Interviewer: The target is a bacterial PIN domain-containing protein: MRVLVSDASILIELARWSLLEALFKLPFEFAVPDALYEDELIDLGEIDRNQLKELGLRVESLDAQDMAQAIAYQTARPKLTFHDCLAVTLAVKNNWPLLTGDKRMRALADEERIEVHGVLWIIDRFAEHRIVRRPTLAKVLRGMLDDPRTRLPHAEVRRRLEVLIGKKGG

The starting design is a 66-residue minibinder: NNDDGDDDDEFRRYLLRIFAEVLSYMLRKLKRMIKEEKAGKISAEEVINYIDQIIIVVEVMKKRMQ

Modelled complex:
């Protein structure tokens, strides 16, 4: 089964739209660095972080070599946080895809030749595997267009919305 | 003293912030591991191995500060 490393923002976004439990019904495994789990997955609204482990979230320990690599990444890219750099380090170490909406994390992952996906990729997988009903996904996408906290490219959101309602590709 | 080293000083302060964050995390994890060892959940060897990992990270930090 394929493993994907997630940053905290993807998990928090999914929680905001009540899609976090559905994530673990996909035919993938999801992993985070233990530092990210301990420091950034504190407030997920209705879901406690211990529930994420019960749902199957992999919490991965990082060793000194991994810490040194993360330090090197952050030193070269000061706009990334320590937790961002650990997530990229974990992904690169294992050759696992990275889930992030952060363009700076994407740029680093691209340099390391790591496959990168955002939350819209997850929405596509929910539809593909029929984990979440299409009307529900359409409602979420419409909500994302209207939410100023969501920083997604509107053209990409609208394209997916059109597919979900059966127009031009559906 | 001040003007000649402004960029280097700012970089060193930034590097120290990174190191502090890393060490803070590793020491908090060490505390948790000591509690687990006391409860019989992990071995003393596992705790010692993690202390060795912290030492390695400190050596990396020392090297970057030279």
């Amino acid at each position: 089964m394929r493993v994907l490393v997630s940053d905290a923002s993807i998990l928090i976004e999914l929680a905001r739209w009540s899609l976090l439990e559905a994530l673990f019904k996909l035919p993938f495994e999801f992993a985070v660095p233990d530092a990210l789990y301990e420091d950034e997955l504190i407030d997920l609204g209705e879901i406690d972080r211990n529930q994420l482990k019960e749902l199957g979230l992999r919490v991965e320990s990082l060793d000194a070599q991994d810490m040194a690599q993360a330090i090197a990444y952050q030193t070269a890219r000061p706009k990334l946080t320590f937790h961002d750099c650990l997530a990229v380090t974990l992904a690169v170490k294992n050759n696992w895809p990275l889930l992030t909406g952060d363009k700076r994390m994407r740029a680093l992952a691209d340099e390391e030749r790591i496959e990168v996906h955002g939350v819209l990729w997850i929405i596509d997988r929910f539809a593909e595997h029929r984990i979440v009903r299409r009307p529900t996904l359409a409602k979420v996408l419409r909500g994302m267009l209207d939410d100023p906290r969501t920083r997604l490219p509107h053209a990409e959101v609208r394209r997916r919305l059109e597919v979900l309602i059966g127009k031009k590709g559906g | 003293n001040n003007d000649d080293g402004d960029d280097d000083d700012e970089f060193r302060r930034y590097l120290l912030r990174i190191f502090a964050e890393v060490l803070s995390y590793m020491l908090r994890k060490l505390k948790r591991m000591i509690k687990e060892e006391k409860a019989g959940k992990i071995s003393a060897e596992e705790v010692i191995n993690y202390i060795d990992q912290i030492i390695i990270v400190v050596e990396v930090m020392k090297k970057r500060m030279q």

How does it sit?

Designer: All structures and outcomes here are computed predictions, with no assay behind them. The binder's first helix lies along the target's Met67, Ile71 and Phe82, and its Arg28, Lys29 and Arg32 form salt bridges with the target's Asp39, Asp34 and Glu38, respectively. The second helix covers the target's Ala64 and Ala68.

Interviewer: What does Tyr25His+Arg28Gln do in the binder's first helix?

Designer: It is predicted to be harmful. Tyr25 hydrogen-bonds to the target's Asp34 and touches Ala35 and Met67, whereas histidine keeps only Ala35. Neutral glutamine gives up the Asp39 salt bridge. Either loss could be responsible.

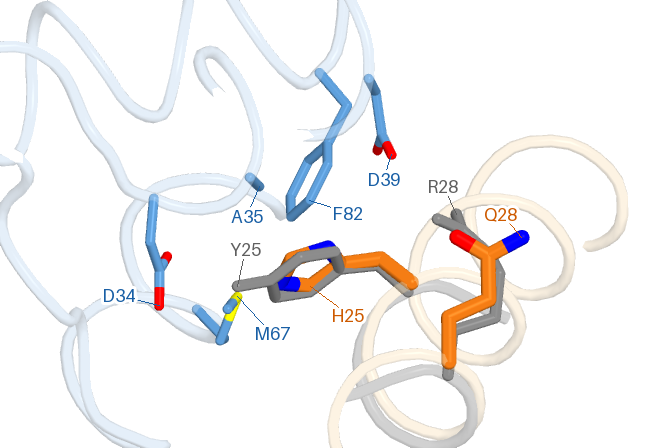
Tyr25His+Arg28Gln near the target's Asp34, Ala35 and Asp39, with old side chains gray, new ones orange and target residues blue. In every panel, a dashed line is a polar contact in that particular model; the description keeps to bonds found in a majority of the models.

Interviewer: And Gln53Val, in the second helix?

Designer: That is predicted to be very harmful. Gln53 hydrogen-bonds to the backbone of the target's Ala64, which valine's side chain cannot do. The variant has no reliable placement, so the cause is uncertain.

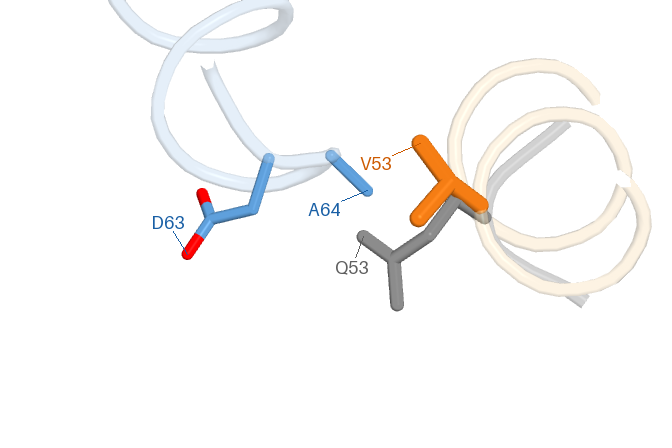
Gln53Val beside the target's Asp63 and Ala64.

Interviewer: What about Gln53Asp?

Designer: Aspartate is predicted to be helpful, and this variant becomes the incumbent, the best design so far. It stays against the target's Ala64 without the hydrogen bond, while the binder's Ile18 and Phe19 slip off Ile71. These contacts don't explain the gain.

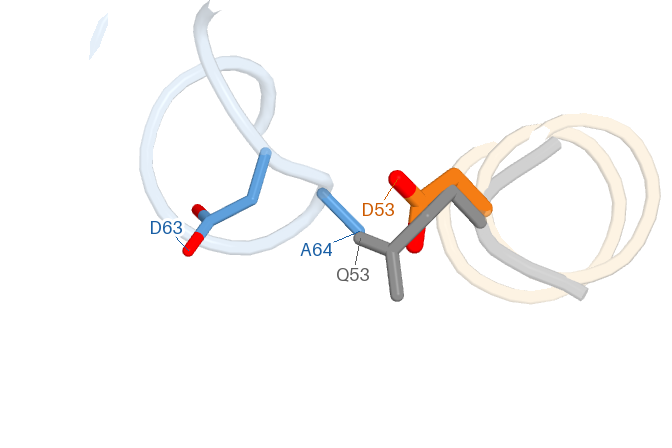
Gln53Asp with the target's Asp63 and Ala64.

Interviewer: How does Phe11His+Arg28His fare?

Designer: The pair is predicted to be strongly harmful. Phe11 rests against the target's Thr75, which histidine only grazes. His28, probably mostly uncharged, loses the Asp39 salt bridge. Their effects can't be separated.

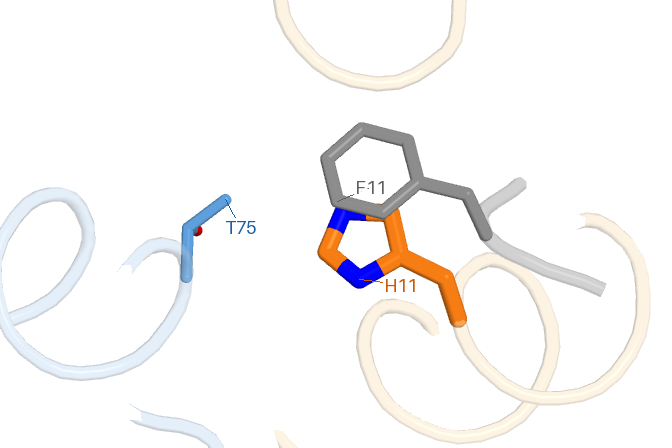
Phe11His next to the target's Thr75.

Interviewer: What happens with Ile18Ser, in the first helix?

Designer: It is predicted to be harmful. Serine replaces nonpolar contact with the target's Gln74 with a hydrogen bond, and the binder's Tyr14 gains hydrogen bonds too, but its Val22 leaves Ile71. The polar gains apparently don't repay the lost bulk.

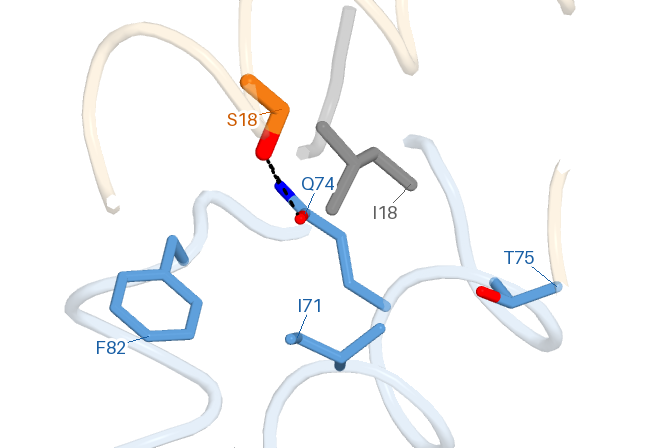
Ile18Ser among the target's Ile71, Gln74, Thr75 and Phe82.

Interviewer: And Ile18Gln?

Designer: This one is predicted to be harmless, about level with the incumbent, which keeps Ile18. Glutamine hydrogen-bonds to the target's Gln74, Thr75 and the Ile71 backbone. A polar residue seems acceptable here if it reaches far enough.

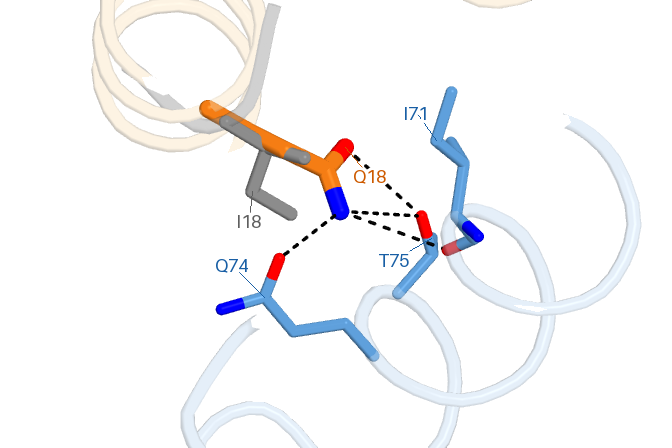
Ile18Gln facing the target's Ile71, Gln74 and Thr75.

Interviewer: What comes of Tyr14Leu+Glu21Thr?

Designer: Together they are predicted to be helpful, and both carry forward. Leu14 drops tyrosine's hydrogen bond to the target's Gln74 backbone but stays against Pro78. Thr21 settles against the target's Phe82, which glutamate only brushed, and the binder's Ile18 regains Ile71. Better nonpolar fit may be the reason, though neither substitution can be credited alone.

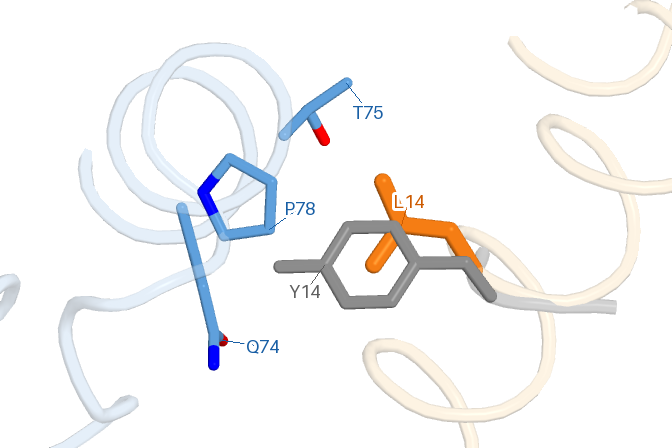
Tyr14Leu near the target's Gln74, Thr75 and Pro78.

Interviewer: Does Leu14Phe change anything?

Designer: It is predicted to be essentially neutral, so leucine stays. The ring extends contact from the target's Pro78 to Gln74 and Thr75, with no evident benefit.

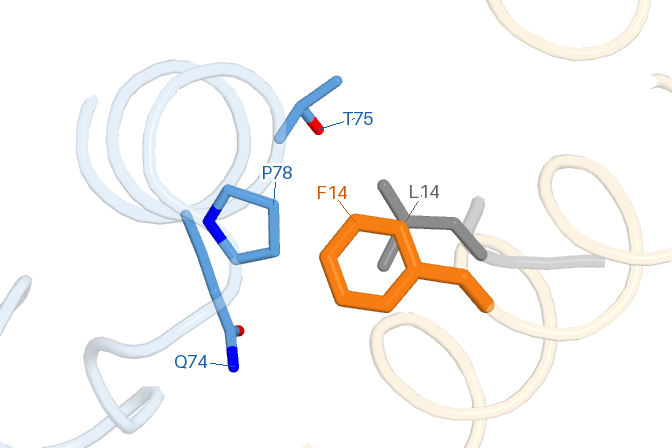
Leu14Phe against the target's Gln74, Thr75 and Pro78.

Interviewer: What about Leu15Asp+Arg64Ser, spanning both helices?

Designer: That combination is predicted to be severely harmful. In the incumbent, Leu15 touches the target's Thr75 and Arg64 touches Ala72. Neither short, polar replacement holds a stable contact, which plausibly leaves this end of the site poorly covered.

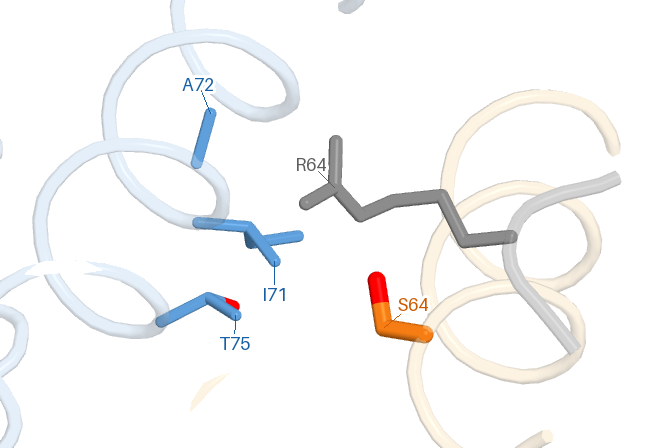
Arg64Ser near the target's Ile71, Ala72 and Thr75.

Interviewer: How does Ile18Val compare?

Designer: Valine is predicted to be harmful, though it still meets the target's Ile71 and Gln74. At the target's Thr75, the binder's Leu14 and Arg64 gain contact while Phe11 loses it. The shorter side chain may fill the space less well.

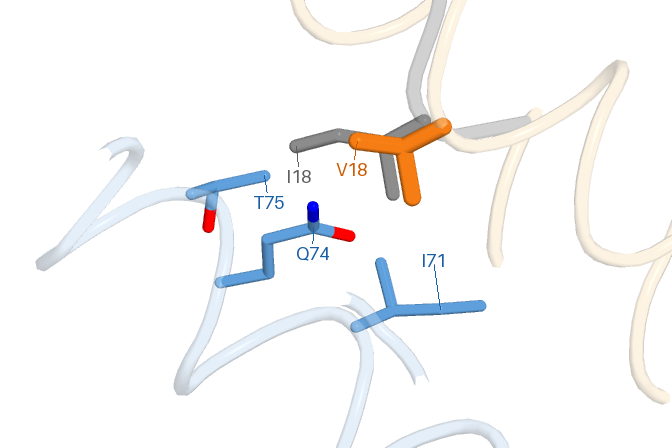
Ile18Val beside the target's Ile71, Gln74 and Thr75.

Interviewer: And Met26Tyr, in the first helix?

Designer: It is predicted to be very harmful. Both residues touch the target's Met67, so the contacts offer no explanation. Perhaps a rigid ring fits badly where flexible methionine can adapt.

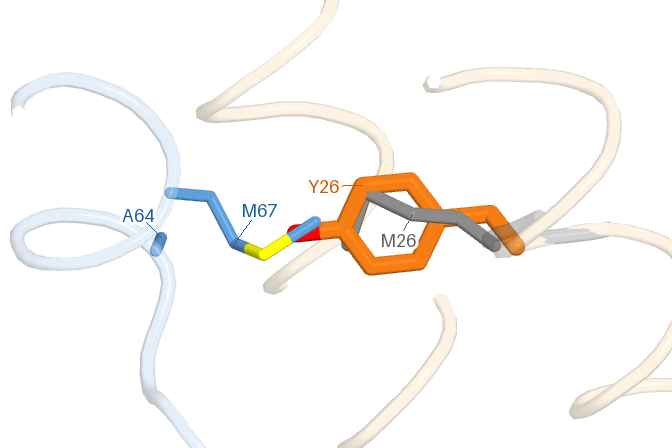
Met26Tyr with the target's Ala64 and Met67.

Interviewer: What does Ile18Asn+Thr21Phe do?

Designer: This variant is predicted to be strongly harmful. Asn18 hydrogen-bonds to the target's Gln74 but loses Ile71, and Phe21 fails to keep threonine's contact with Phe82. Asparagine could be too short, phenylalanine too large, or both.

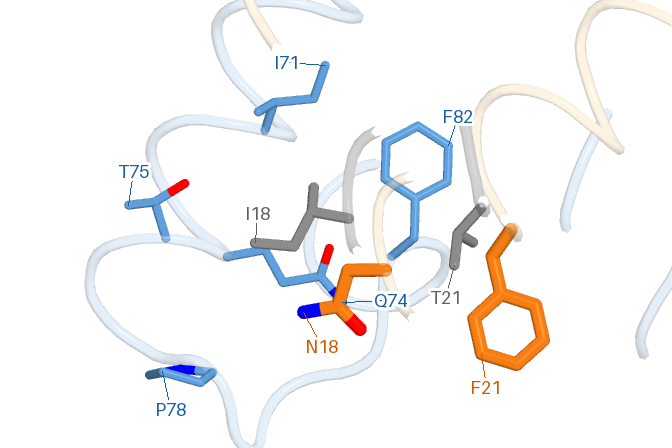
Ile18Asn+Thr21Phe near the target's Ile71, Gln74 and Phe82.

Interviewer: What about Tyr25Ala?

Designer: Alanine is predicted to be harmful. The hydrogen bond to the target's Asp34 goes, along with contact with Ala35 and Met67, leaving only glancing touches at Asp39 and Phe82. A methyl group probably covers too little surface.

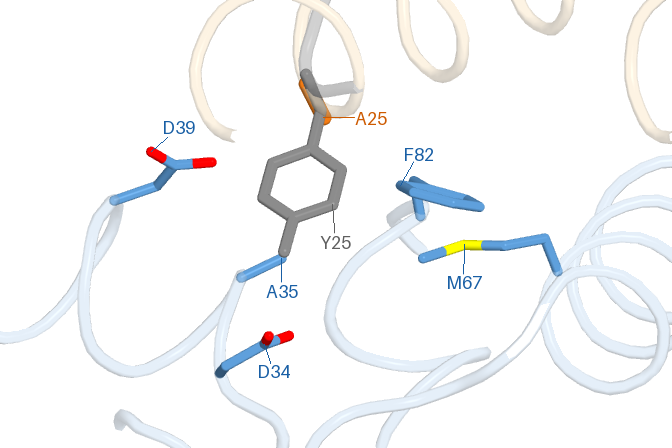
Tyr25Ala amid the target's Asp34, Ala35, Asp39, Met67 and Phe82.

Interviewer: How does Ile18Val+Arg64Tyr come out?

Designer: Overall it is predicted to be neutral, and the incumbent stands. Val18 keeps the target's Ile71 and Gln74, while Tyr64 trades arginine's Ala72 contact for Ile71 and Thr75. Since valine alone does worse, tyrosine may be compensating.

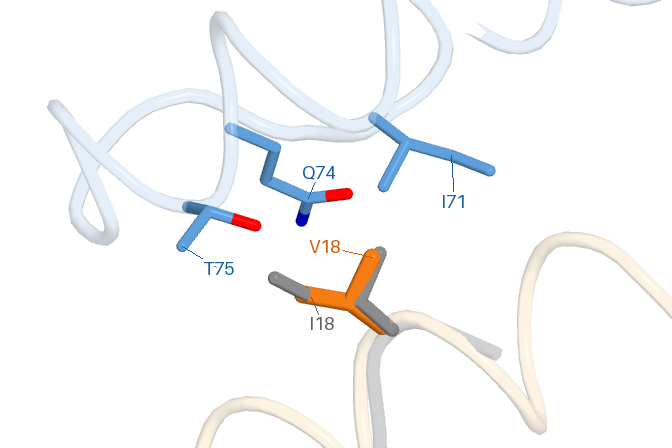
Ile18Val with the target's Ile71, Gln74 and Thr75.

Interviewer: And Arg64Tyr by itself?

Designer: It is predicted to be helpful and joins the incumbent. Contact again moves from the target's Ala72 to Ile71, and the binder's Tyr25 picks up Phe82. An aromatic ring likely suits the greasy Ile71 side chain better than arginine does.

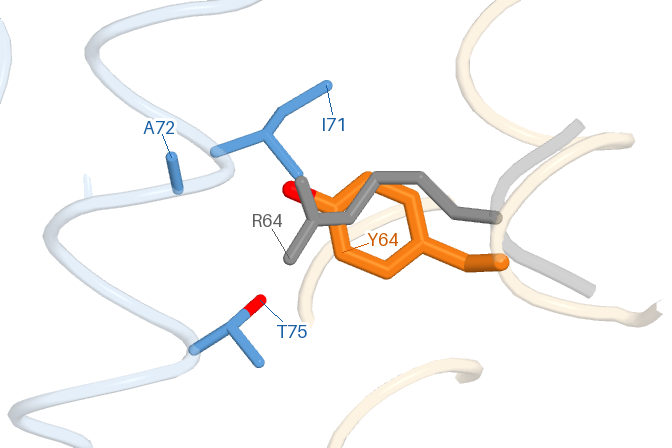
Arg64Tyr beside the target's Ile71, Ala72 and Thr75.

Interviewer: What happens with Tyr25Trp?

Designer: Tryptophan is predicted to be helpful and is kept. It gives up the hydrogen bond to the target's Asp34 and the Met67 contact, but lies across Asp34, Ala35, Glu38 and Phe82. The binder's Lys29 also hydrogen-bonds to Ser61. Given the alanine result, broad coverage seems to matter more than tyrosine's hydroxyl.

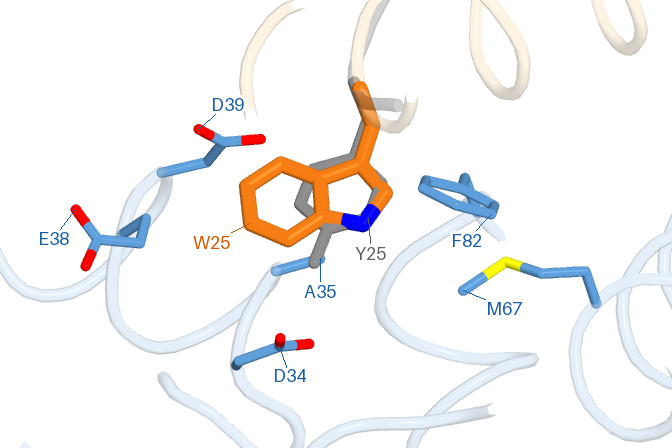
Tyr25Trp among the target's Asp34, Ala35, Glu38 and Phe82.

Interviewer: What about Phe19Leu, in the first helix?

Designer: That is predicted to be harmful. Phe19 only skims the target's Ile71, and leucine makes no lasting contact. So small a difference explains little, though the ring might support the binder's own fold.

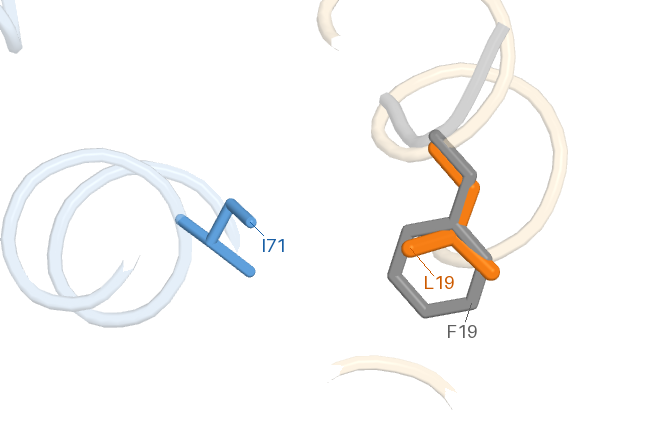
Phe19Leu near the target's Ile71.

Interviewer: And Val57Phe, in the second helix?

Designer: It is predicted to be severely harmful. Val57 sits against the target's Ala64 and Met67, and with phenylalanine no dependable binding arrangement emerges. Crowding is a plausible cause.

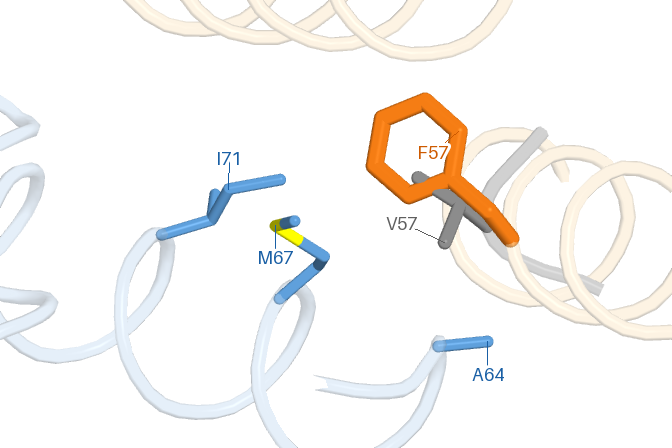
Val57Phe with the target's Ala64, Met67 and Ile71.

Interviewer: What does Asp53Arg do?

Designer: Arginine is predicted to be very harmful. Asp53 lies against the target's Ala64, whereas this variant can't be placed with any certainty. The target's neighboring Asp63 might seem to invite a positive charge, but the predictions don't support that.

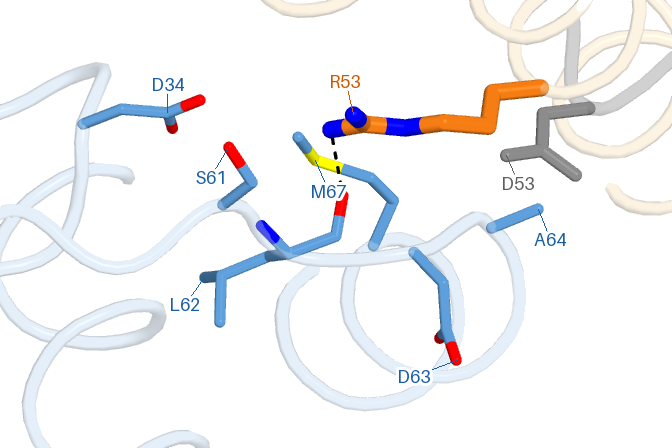
Asp53Arg near the target's Ser61, Asp63 and Ala64.

Interviewer: Which design is best overall?

Designer: The one carrying Tyr14Leu+Glu21Thr+Tyr25Trp+Gln53Asp+Arg64Tyr. It is predicted to be far better than the start, with a confidently modelled interface. Its sequence is: NNDDGDDDDEFRRLLLRIFATVLSWMLRKLKRMIKEEKAGKISAEEVINYIDDIIIVVEVMKKYMQ

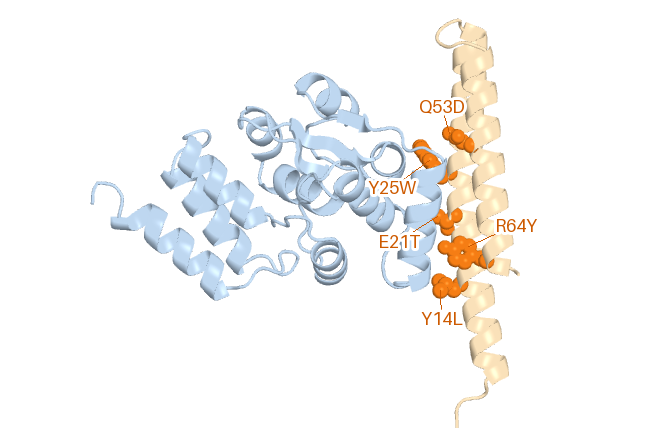
The final complex, with the target pale blue, the binder pale orange and side chains that differ from the start as orange spheres.

Interviewer: What does this target want from a binder?

Designer: The predictions favor nonpolar cover for the target's Met67, Ile71 and Phe82, from the binder's Ile18, Val22, Met26, Val57 and Tyr64, with a broad aromatic at 25 reaching toward Asp34 and Glu38. Leucine or phenylalanine at 14 suits the target's Pro78. Position 18 needs reach, from isoleucine or glutamine, and aspartate does best at 53, against the target's Ala64.

The best design also keeps Phe11, Leu15 and Phe19, has a small threonine at 21, and places Arg28, Lys29 and Arg32 by the target's acidic patch, though only the phenylalanine at 19 and none of the others has support from a lone substitution. The predictions argue against large rings at 26 and 57, valine or arginine at 53, and shrinking 18 or 25. Extra hydrogen bonds alone don't ensure a better predicted fit.